Client: The target is bacterial ribose-5-phosphate isomerase B: MKIAIGNDHAGTDYKLAIVGLLKSMSIEITNYGTDTIDSVDYADFVHPVATDVHNDDVDFGIIICGSGNGASMTANKHQKVRCALCWTKEIVQLSREHNDANILSIPARFVSLPQALEMVKTFLDTPFEGGRHERRIEKIPCS

The starting minibinder is: NPLYEAILEAAKELGIDDLNNYESEKLIMEAVKEKFGFGDMSEDEQIEFMRLFSKYYLEAAAQ

Computed backbone of the complex, before any changes:
Amino acid sequence: MKIAIGNDHAGTDYKLAIVGLLKSMSIEITNYGTDTIDSVDYADFVHPVATDVHNDDVDFGIIICGSGNGASMTANKHQKVRCALCWTKEIVQLSREHNDANILSIPARFVSLPQALEMVKTFLDTPFEGGRHERRIEKIPCS
Amino acid sequence: NPLYEAILEAAKELGIDDLNNYESEKLIMEAVKEKFGFGDMSEDEQIEFMRLFSKYYLEAAAQ
């Protein structure tokens, strides 16, 4: 399994913990940063993650920002990306089961670090259900 | 464990009694990071620190 990860300055600490979790699972990681606490523009770190997912260069993406809204909007500009902004385990499960979400967006200001790690585990462990959901998600991209 | 003890000590010093609040967690995290010299750690040490912080914070919040 290969994962691309990116964050703005609000998500740096959470990204470090998530990287530790992913390494303990022997997952290959592409880290696009940011790796500092200096203020940065979220799009500069979200676009590379979304590009890798769009090109099938990774299996999933994880993006961590303050509220997650701008990051999620940015990721969802990519035609093959289905980015889900999630703040509970249940929303993460549904984003996978029903929506085949391929990028998890974590709002670091609004979830605890343990909740963020639980959401990542849930995202990676939850299969897409397929069936009638497949037809519906095929309508998401703009033509 | 020194990290667990530091979490409890930071909560006490900050007057925080509800560890299930994510804003409280961030205040405690910054205090504990400062105490352990997080900024001087290598990247691998920082990754391990954040992993252990999450583990012990969850344990402390369960008390």

Consultant: However plausible they seem, the structures and binding effects here are all computed, not measured.

Client: Is the Y22D, I47L mutant predicted to be a stronger or weaker binder than its parent, the starting design?

Consultant: Far weaker. In the parent, binder Tyr22 on helix 2 lies against the target's Arg109–Ser112 loop, and Ile47 on helix 3 against target Leu16 and Val19. The mutant cannot be placed reliably on the target. A charged aspartate may suit that partly nonpolar loop poorly, but the two mutations can't be separated.

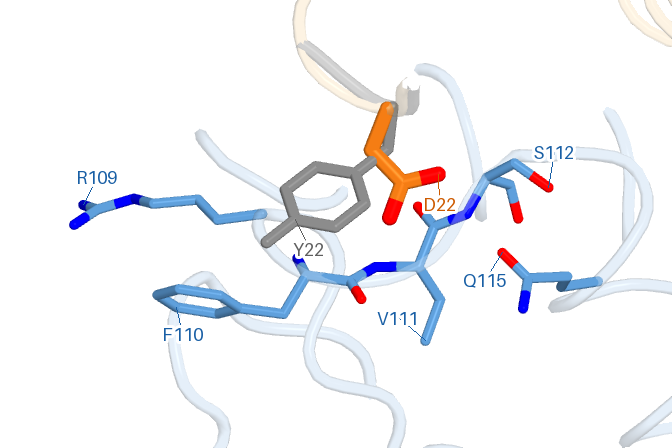
Y22D overlaid on the parent's pose by target Arg109–Ser112, with the old side chain gray, the new one orange and target residues blue. In every panel, a dashed line is a polar contact in that particular model; the text goes by what most predictions agree on, which may be fewer bonds.

Client: If we swap in S24Y, is the binder expected to hold the target differently?

Consultant: Yes, it loses much of its hold. Binder Ser24, on helix 2, has no lasting contact with the target, yet with tyrosine there no dependable binding pose emerges. The contacts don't explain this.

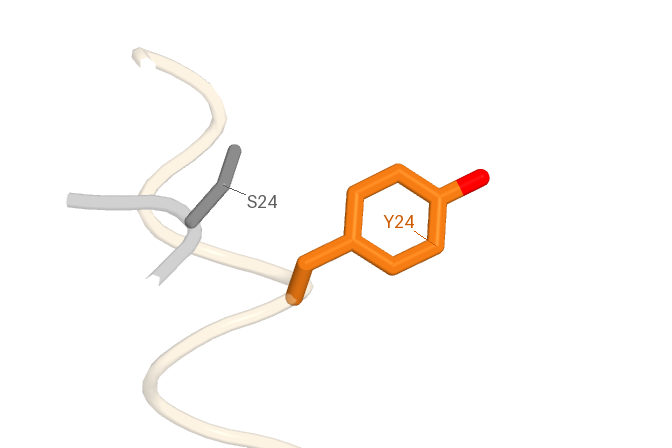
S24Y overlaid on the parent's pose, with no target residue near enough to draw.

Client: Is predicted binding preserved with E30Q, I47L and L58E?

Consultant: No, it's reduced. Gln30 replaces a like-charge pairing with target Asp13 by a hydrogen bond, and Leu47 keeps target Leu16 and Val19 while adding Lys23. However, Glu58 puts a charge where leucine met the nonpolar ring of target Pro114, and binder Tyr22 and Lys26 lose some loop contacts. Those costs may outweigh the gains.

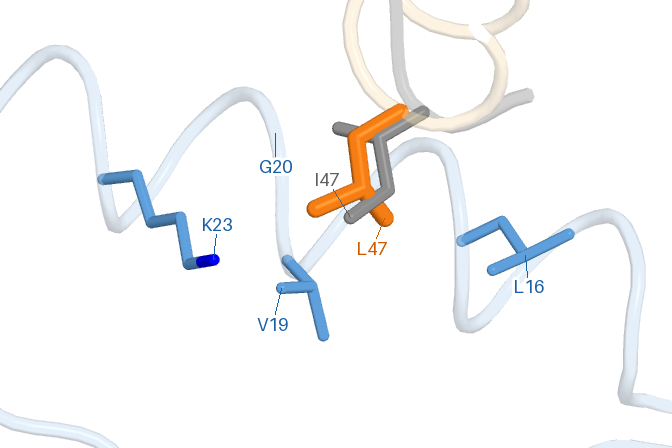
I47L beside target Leu16, Val19, Gly20 and Lys23.

Client: Compared with the parent, does E25L improve modelled binding?

Consultant: No, it declines. Binder Glu25, on helix 2, hydrogen-bonds to target Tyr14 and the backbone of Leu113. Leucine still rests on target Ser112 and Leu113 but can form neither bond, and binder Lys26 also lets go of Tyr14. This spot seems to need a hydrogen-bond acceptor.

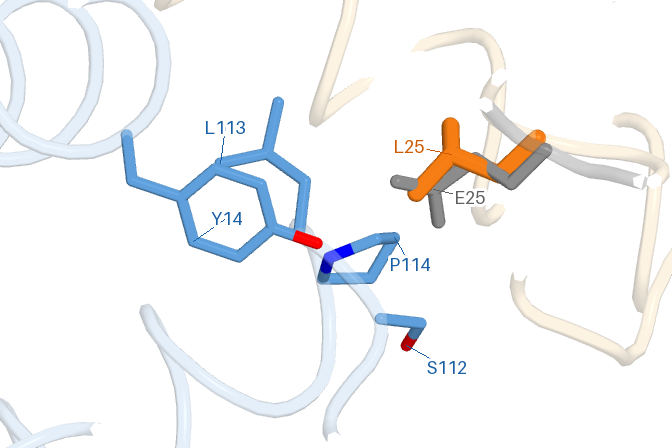
E25L beside target Tyr14, Ser112, Leu113 and Pro114.

Client: Where does I47V land relative to the parent in the predictions?

Consultant: Below it. Valine still touches target Leu16 and Val19, but being a carbon smaller, it may cover them less fully. Elsewhere, binder Arg51 reaches target Gly20, while binder Lys26 loses target Arg109 and its bond to the Val111 backbone.

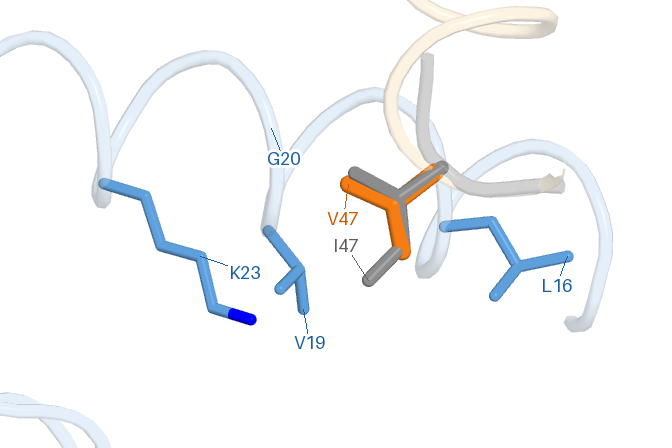
I47V beside target Leu16, Val19, Gly20 and Lys23.

Client: How does S54T change predicted binding?

Consultant: It erodes it. Binder Ser54, on helix 3, sits against target Leu113, and threonine also reaches Pro114 and Leu117. Touching more evidently isn't enough. Its branched side chain may crowd a tight spot, and it is less at home in a helix.

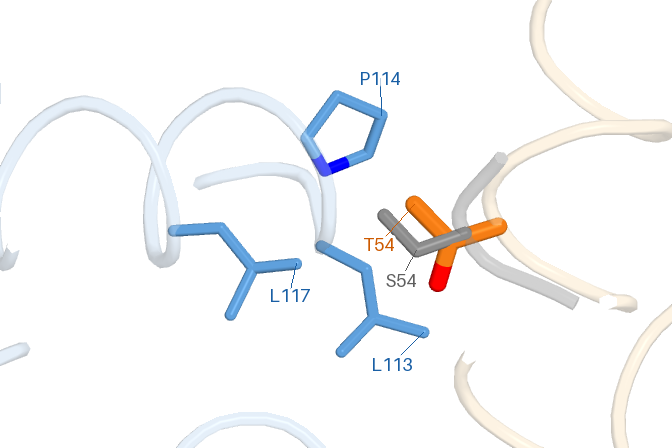
S54T beside target Leu113, Pro114 and Leu117.

Client: Is the M29H, E43Q mutant computed to bind more strongly or more weakly?

Consultant: More weakly. Binder Met29, on helix 2, covers target Leu113, whereas histidine leaves it for Asp13, and binder Glu25 loses its bond to target Tyr14. Gln43 removes a like-charge pairing with target Asp35 but only grazes the surface. Uncovering Leu113 is a plausible cost, though neither mutation is isolated.

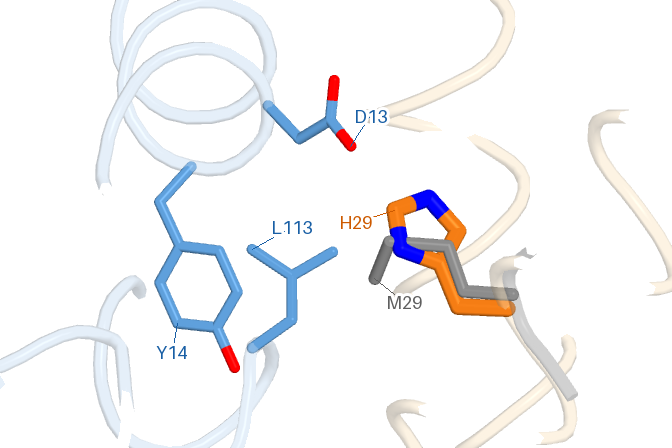
M29H beside target Asp13, Tyr14 and Leu113.

Client: With Y22P swapped in, does the modelled hold change?

Consultant: Yes, it holds on better, and this mutant becomes the parent. Proline keeps tyrosine's contacts with target Phe110 and Val111 but gives up Arg109 and Ser112, and binder Lys26 loses its bond to the Val111 backbone. Those losses don't explain a gain. Perhaps the compact, rigid ring fits the loop more neatly or steadies the start of helix 2.

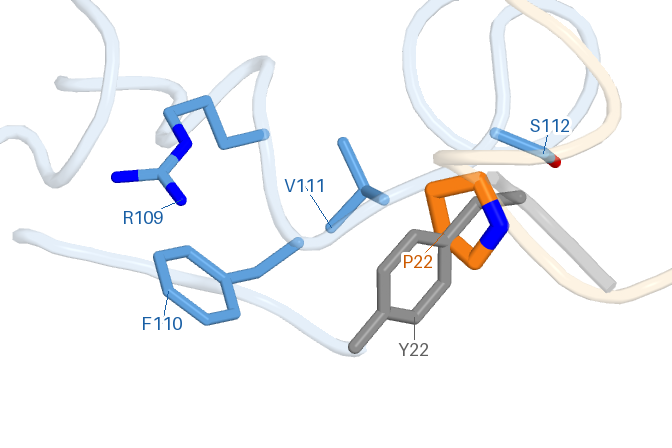
Y22P beside target Arg109, Phe110, Val111 and Ser112.

Client: Is binding expected to be preserved with K33F and I47M?

Consultant: No, it's greatly reduced, and no trustworthy pose remains. In the parent, binder Lys33 forms a salt bridge with target Asp13, and Ile47 rests on target Leu16. Phenylalanine cannot pair with that acid, which could be the trouble, though the more flexible Met47 may contribute.

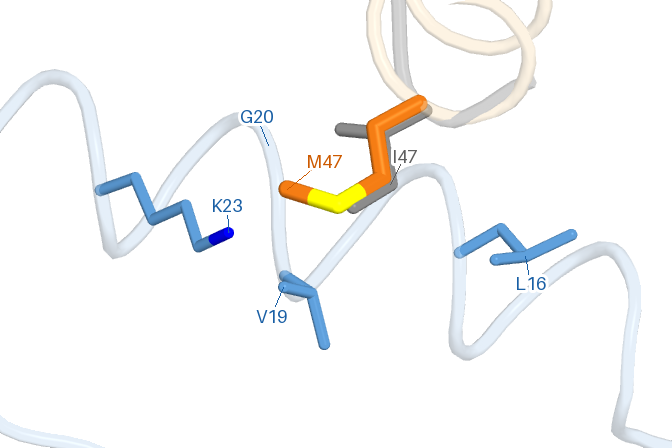
I47M overlaid on the parent's pose by target Leu16, Val19, Gly20 and Lys23.

Client: Does I47H improve on the parent's predicted binding?

Consultant: No, binding declines. Histidine keeps target Leu16, adds Val19 and hydrogen-bonds to Lys23. Binder Phe38 also reaches Leu16, while Pro22 slips off target Phe110. I infer that a polar ring suits this greasy patch less well than isoleucine, despite the new bond.

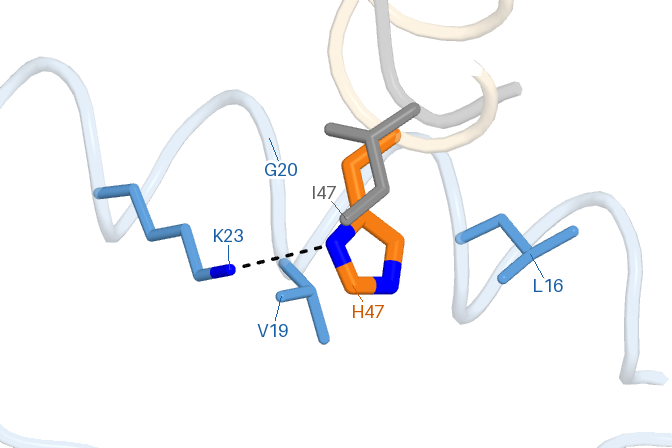
I47H beside target Leu16, Val19, Gly20 and Lys23.

Client: Where do the predictions put the M50L, S54A mutant?

Consultant: Above the parent, so both mutations are carried forward. On helix 3, Leu50 keeps methionine's contacts with target Asp13, Leu16 and Ala17 and adds Leu113. Ala54 keeps Leu113 and adds Pro114. Binder Lys26 regains its bond to the target's Val111 backbone, although binder Asp44 loses its salt bridge to target Lys23. Both new residues favor helices, and together they probably make a snugger nonpolar fit.

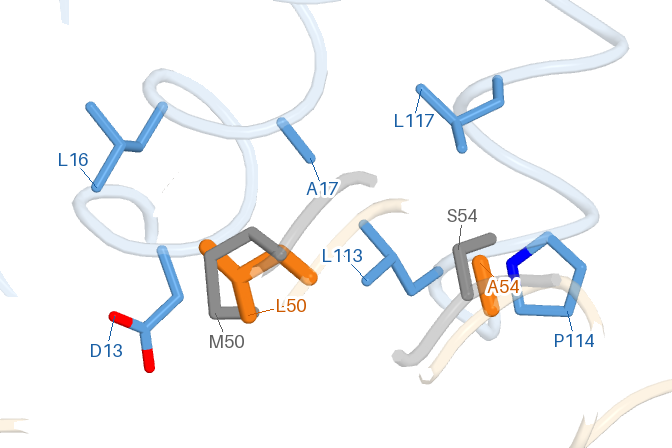
M50L and S54A beside target Asp13, Leu16, Ala17, Leu113, Pro114 and Leu117.

Client: What does E25L do to computed binding in this new parent?

Consultant: It erodes it sharply. Leucine again touches target Ser112 and Leu113 while forfeiting glutamate's hydrogen bonds to Tyr14 and the Leu113 backbone. A decline in both backgrounds strengthens the case that nonpolar contact cannot replace this polar anchor.

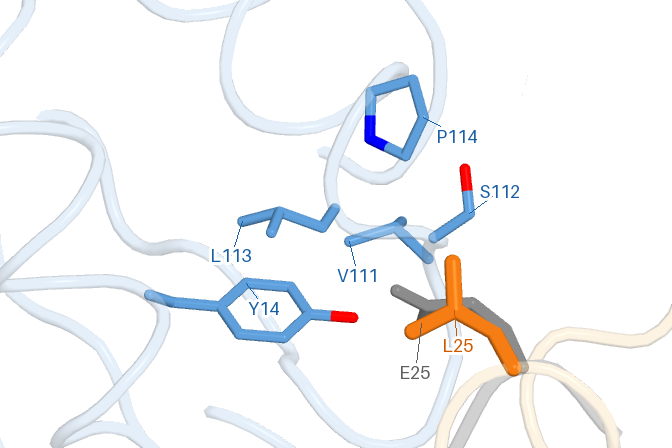
E25L beside target Tyr14 and Val111–Pro114.

Client: Is the M29R, K55L mutant a stronger or weaker binder in the predictions?

Consultant: Much weaker. The parent's Met29 lies on target Leu113, while its Lys55, on helix 3, has no persistent target contact. With no reliable pose for the mutant, contacts can't tell us whether either mutation or their combination is responsible.

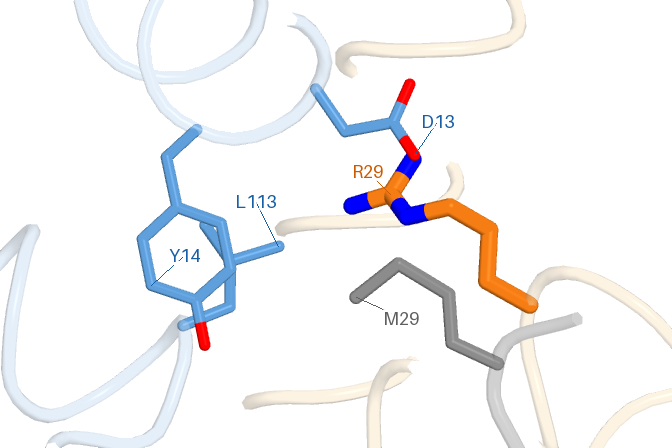
M29R overlaid on the parent's pose by target Asp13, Tyr14 and Leu113.

Client: If we swap in M29R, R51Y and L52E, is the hold predicted to differ?

Consultant: Yes, it holds on better, and all three pass into the parent. Arg29 keeps methionine's contact with target Leu113 and adds a salt bridge to Asp13, so arginine here isn't harmful in every setting. Tyr51, replacing an arginine with no stable contact, spreads over target Gly20, Leu21, Ser24 and Leu117 and hydrogen-bonds to that serine. Position 52 stays off the target.

Meanwhile, binder Glu25 and Lys26 lose their bonds to target Tyr14, so those seem dispensable here. Arg29 and Tyr51 both look useful, but neither can take the credit alone.

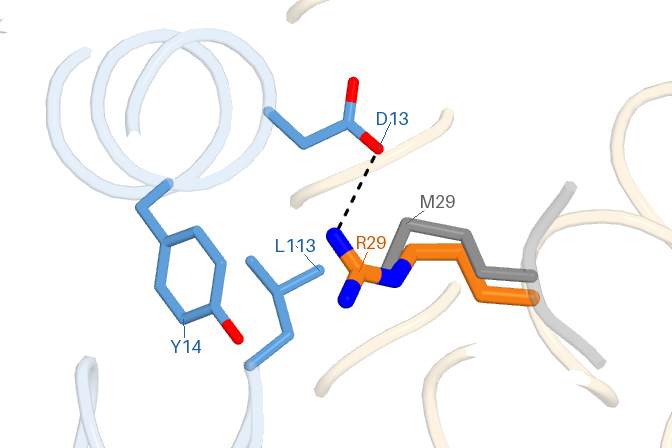
M29R beside target Asp13, Tyr14 and Leu113.

Client: Is modelled binding preserved with L50Y, Y51M and L58H?

Consultant: No, it drops steeply. Tyr50 meets the same target residues as leucine, though its bulk may crowd them. Met51 keeps target Gly20 and Leu21 but loses Leu117 and the bond to Ser24. His58 abandons leucine's contacts with target Pro114 and Glu118, and binder Ala54 comes off Leu113. Helix 3 appears less well seated overall.

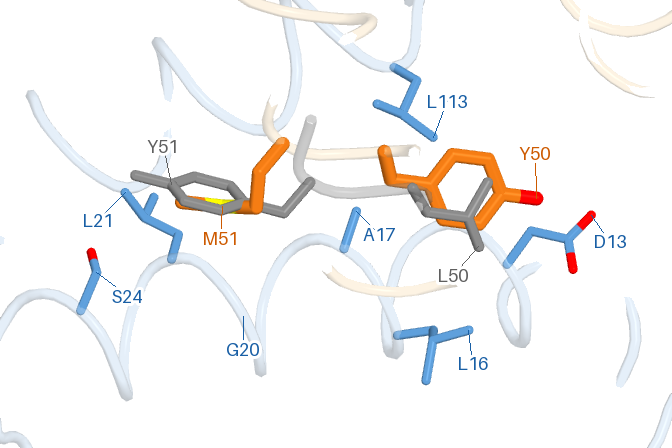
L50Y and Y51M beside target Asp13, Leu16, Ala17, Gly20, Leu21, Ser24 and Leu113.

Client: Against the parent, do E30Q, I47S and A54L improve predicted binding?

Consultant: No, it declines heavily. Gln30 ends the like-charge pairing but hardly reaches target Asp13. Ser47 bonds to the target's Leu16 backbone yet loses Val19. Where Ala54 nestles against target Leu113, Pro114 and Leu117, leucine touches only Leu117, and binder Tyr51 loses target Ser24. Leu54 may wedge the helix away while Ser47 leaves its patch underfilled, though their effects aren't separable.

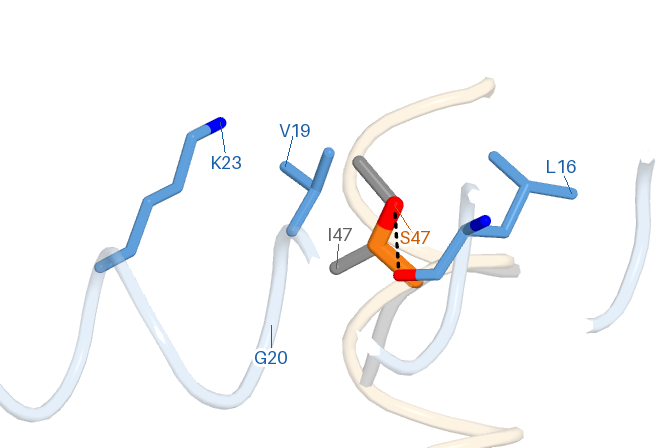
I47S beside target Leu16, Val19, Gly20 and Lys23.

Client: Where is D44E expected to land relative to the parent?

Consultant: On par, so the parent stays. Binder Asp44, on helix 3, has its salt bridge with target Lys23 again in this parent, and the longer glutamate makes no lasting contact. That bridge probably contributes little, as is common for charge pairs exposed to water.

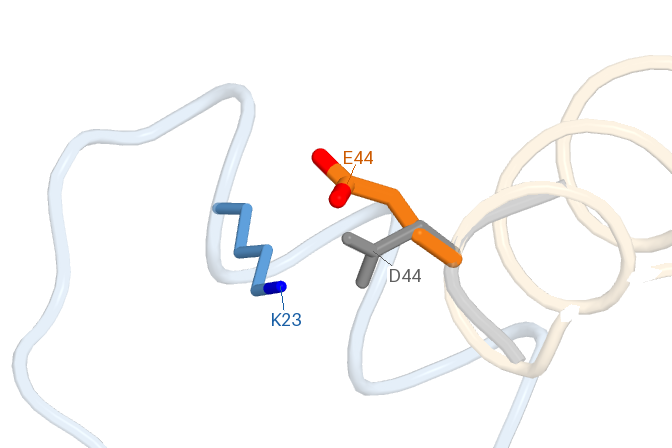
D44E beside target Lys23.

Client: How do R29K, L50I and Y51H change predicted binding?

Consultant: They erode it badly. Lys29 keeps the salt bridge to target Asp13, but both it and Ile50 lose target Leu113. The smaller His51 merely brushes the surface that tyrosine covered and lacks its bond to target Ser24. Although binder Phe53 picks up Leu113, these conservative-looking mutations together seem to hollow out the packing.

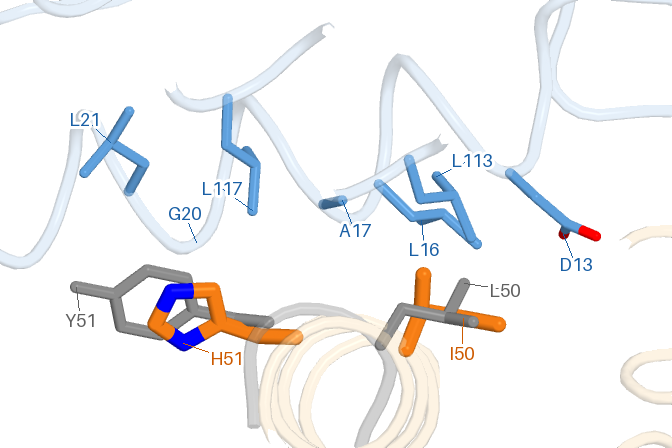
L50I and Y51H beside target Asp13, Leu16, Ala17, Gly20, Leu21, Leu113 and Leu117.

Client: Which design comes out best overall?

Consultant: The one carrying Y22P, M29R, M50L, R51Y, L52E and S54A. It is predicted to bind far better than the start, with a confidently modelled interface: NPLYEAILEAAKELGIDDLNNPESEKLIREAVKEKFGFGDMSEDEQIEFLYEFAKYYLEAAAQ

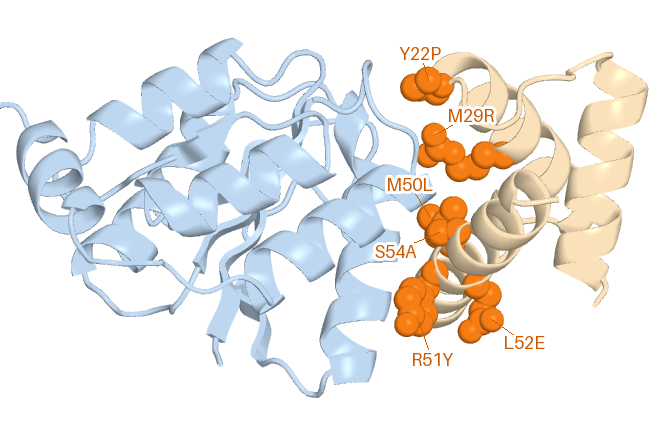
The whole final complex, with the target pale blue, the binder pale orange and side chains that differ from the start as orange spheres.

Client: So what does this target want from a binder?

Consultant: The predictions favor close nonpolar packing around target Leu113, flanked by polar anchors. On binder helix 2, that means a compact Pro22 against target Phe110 and Val111, and Glu25 accepting a hydrogen bond from the Leu113 backbone. Arg29 is long enough both to cover target Leu113 and to pair with Asp13, which binder Lys33 also engages.

On helix 3, they favor Ile47 on target Leu16 and Val19, Leu50 spanning target Leu16, Ala17 and Leu113, and Tyr51 reaching across to target Leu117 while bonding to Ser24. A small Ala54 fits against target Leu113, Pro114 and Leu117, with the nonpolar Tyr57 ring and Leu58 on Pro114. Several of these preferences rest on mutations made together, so they are less certain individually.

The predictions argue against leucine at binder position 25, tyrosine at 24, smaller or polar residues at 47, and anything larger than alanine at 54. The salt bridge from position 44 seems optional, and mutants that relieve like charges at 30 or 43 show no net gain alongside their other mutations. Above all, the predictions favor side chains that fit their sites over those that simply touch more of the target.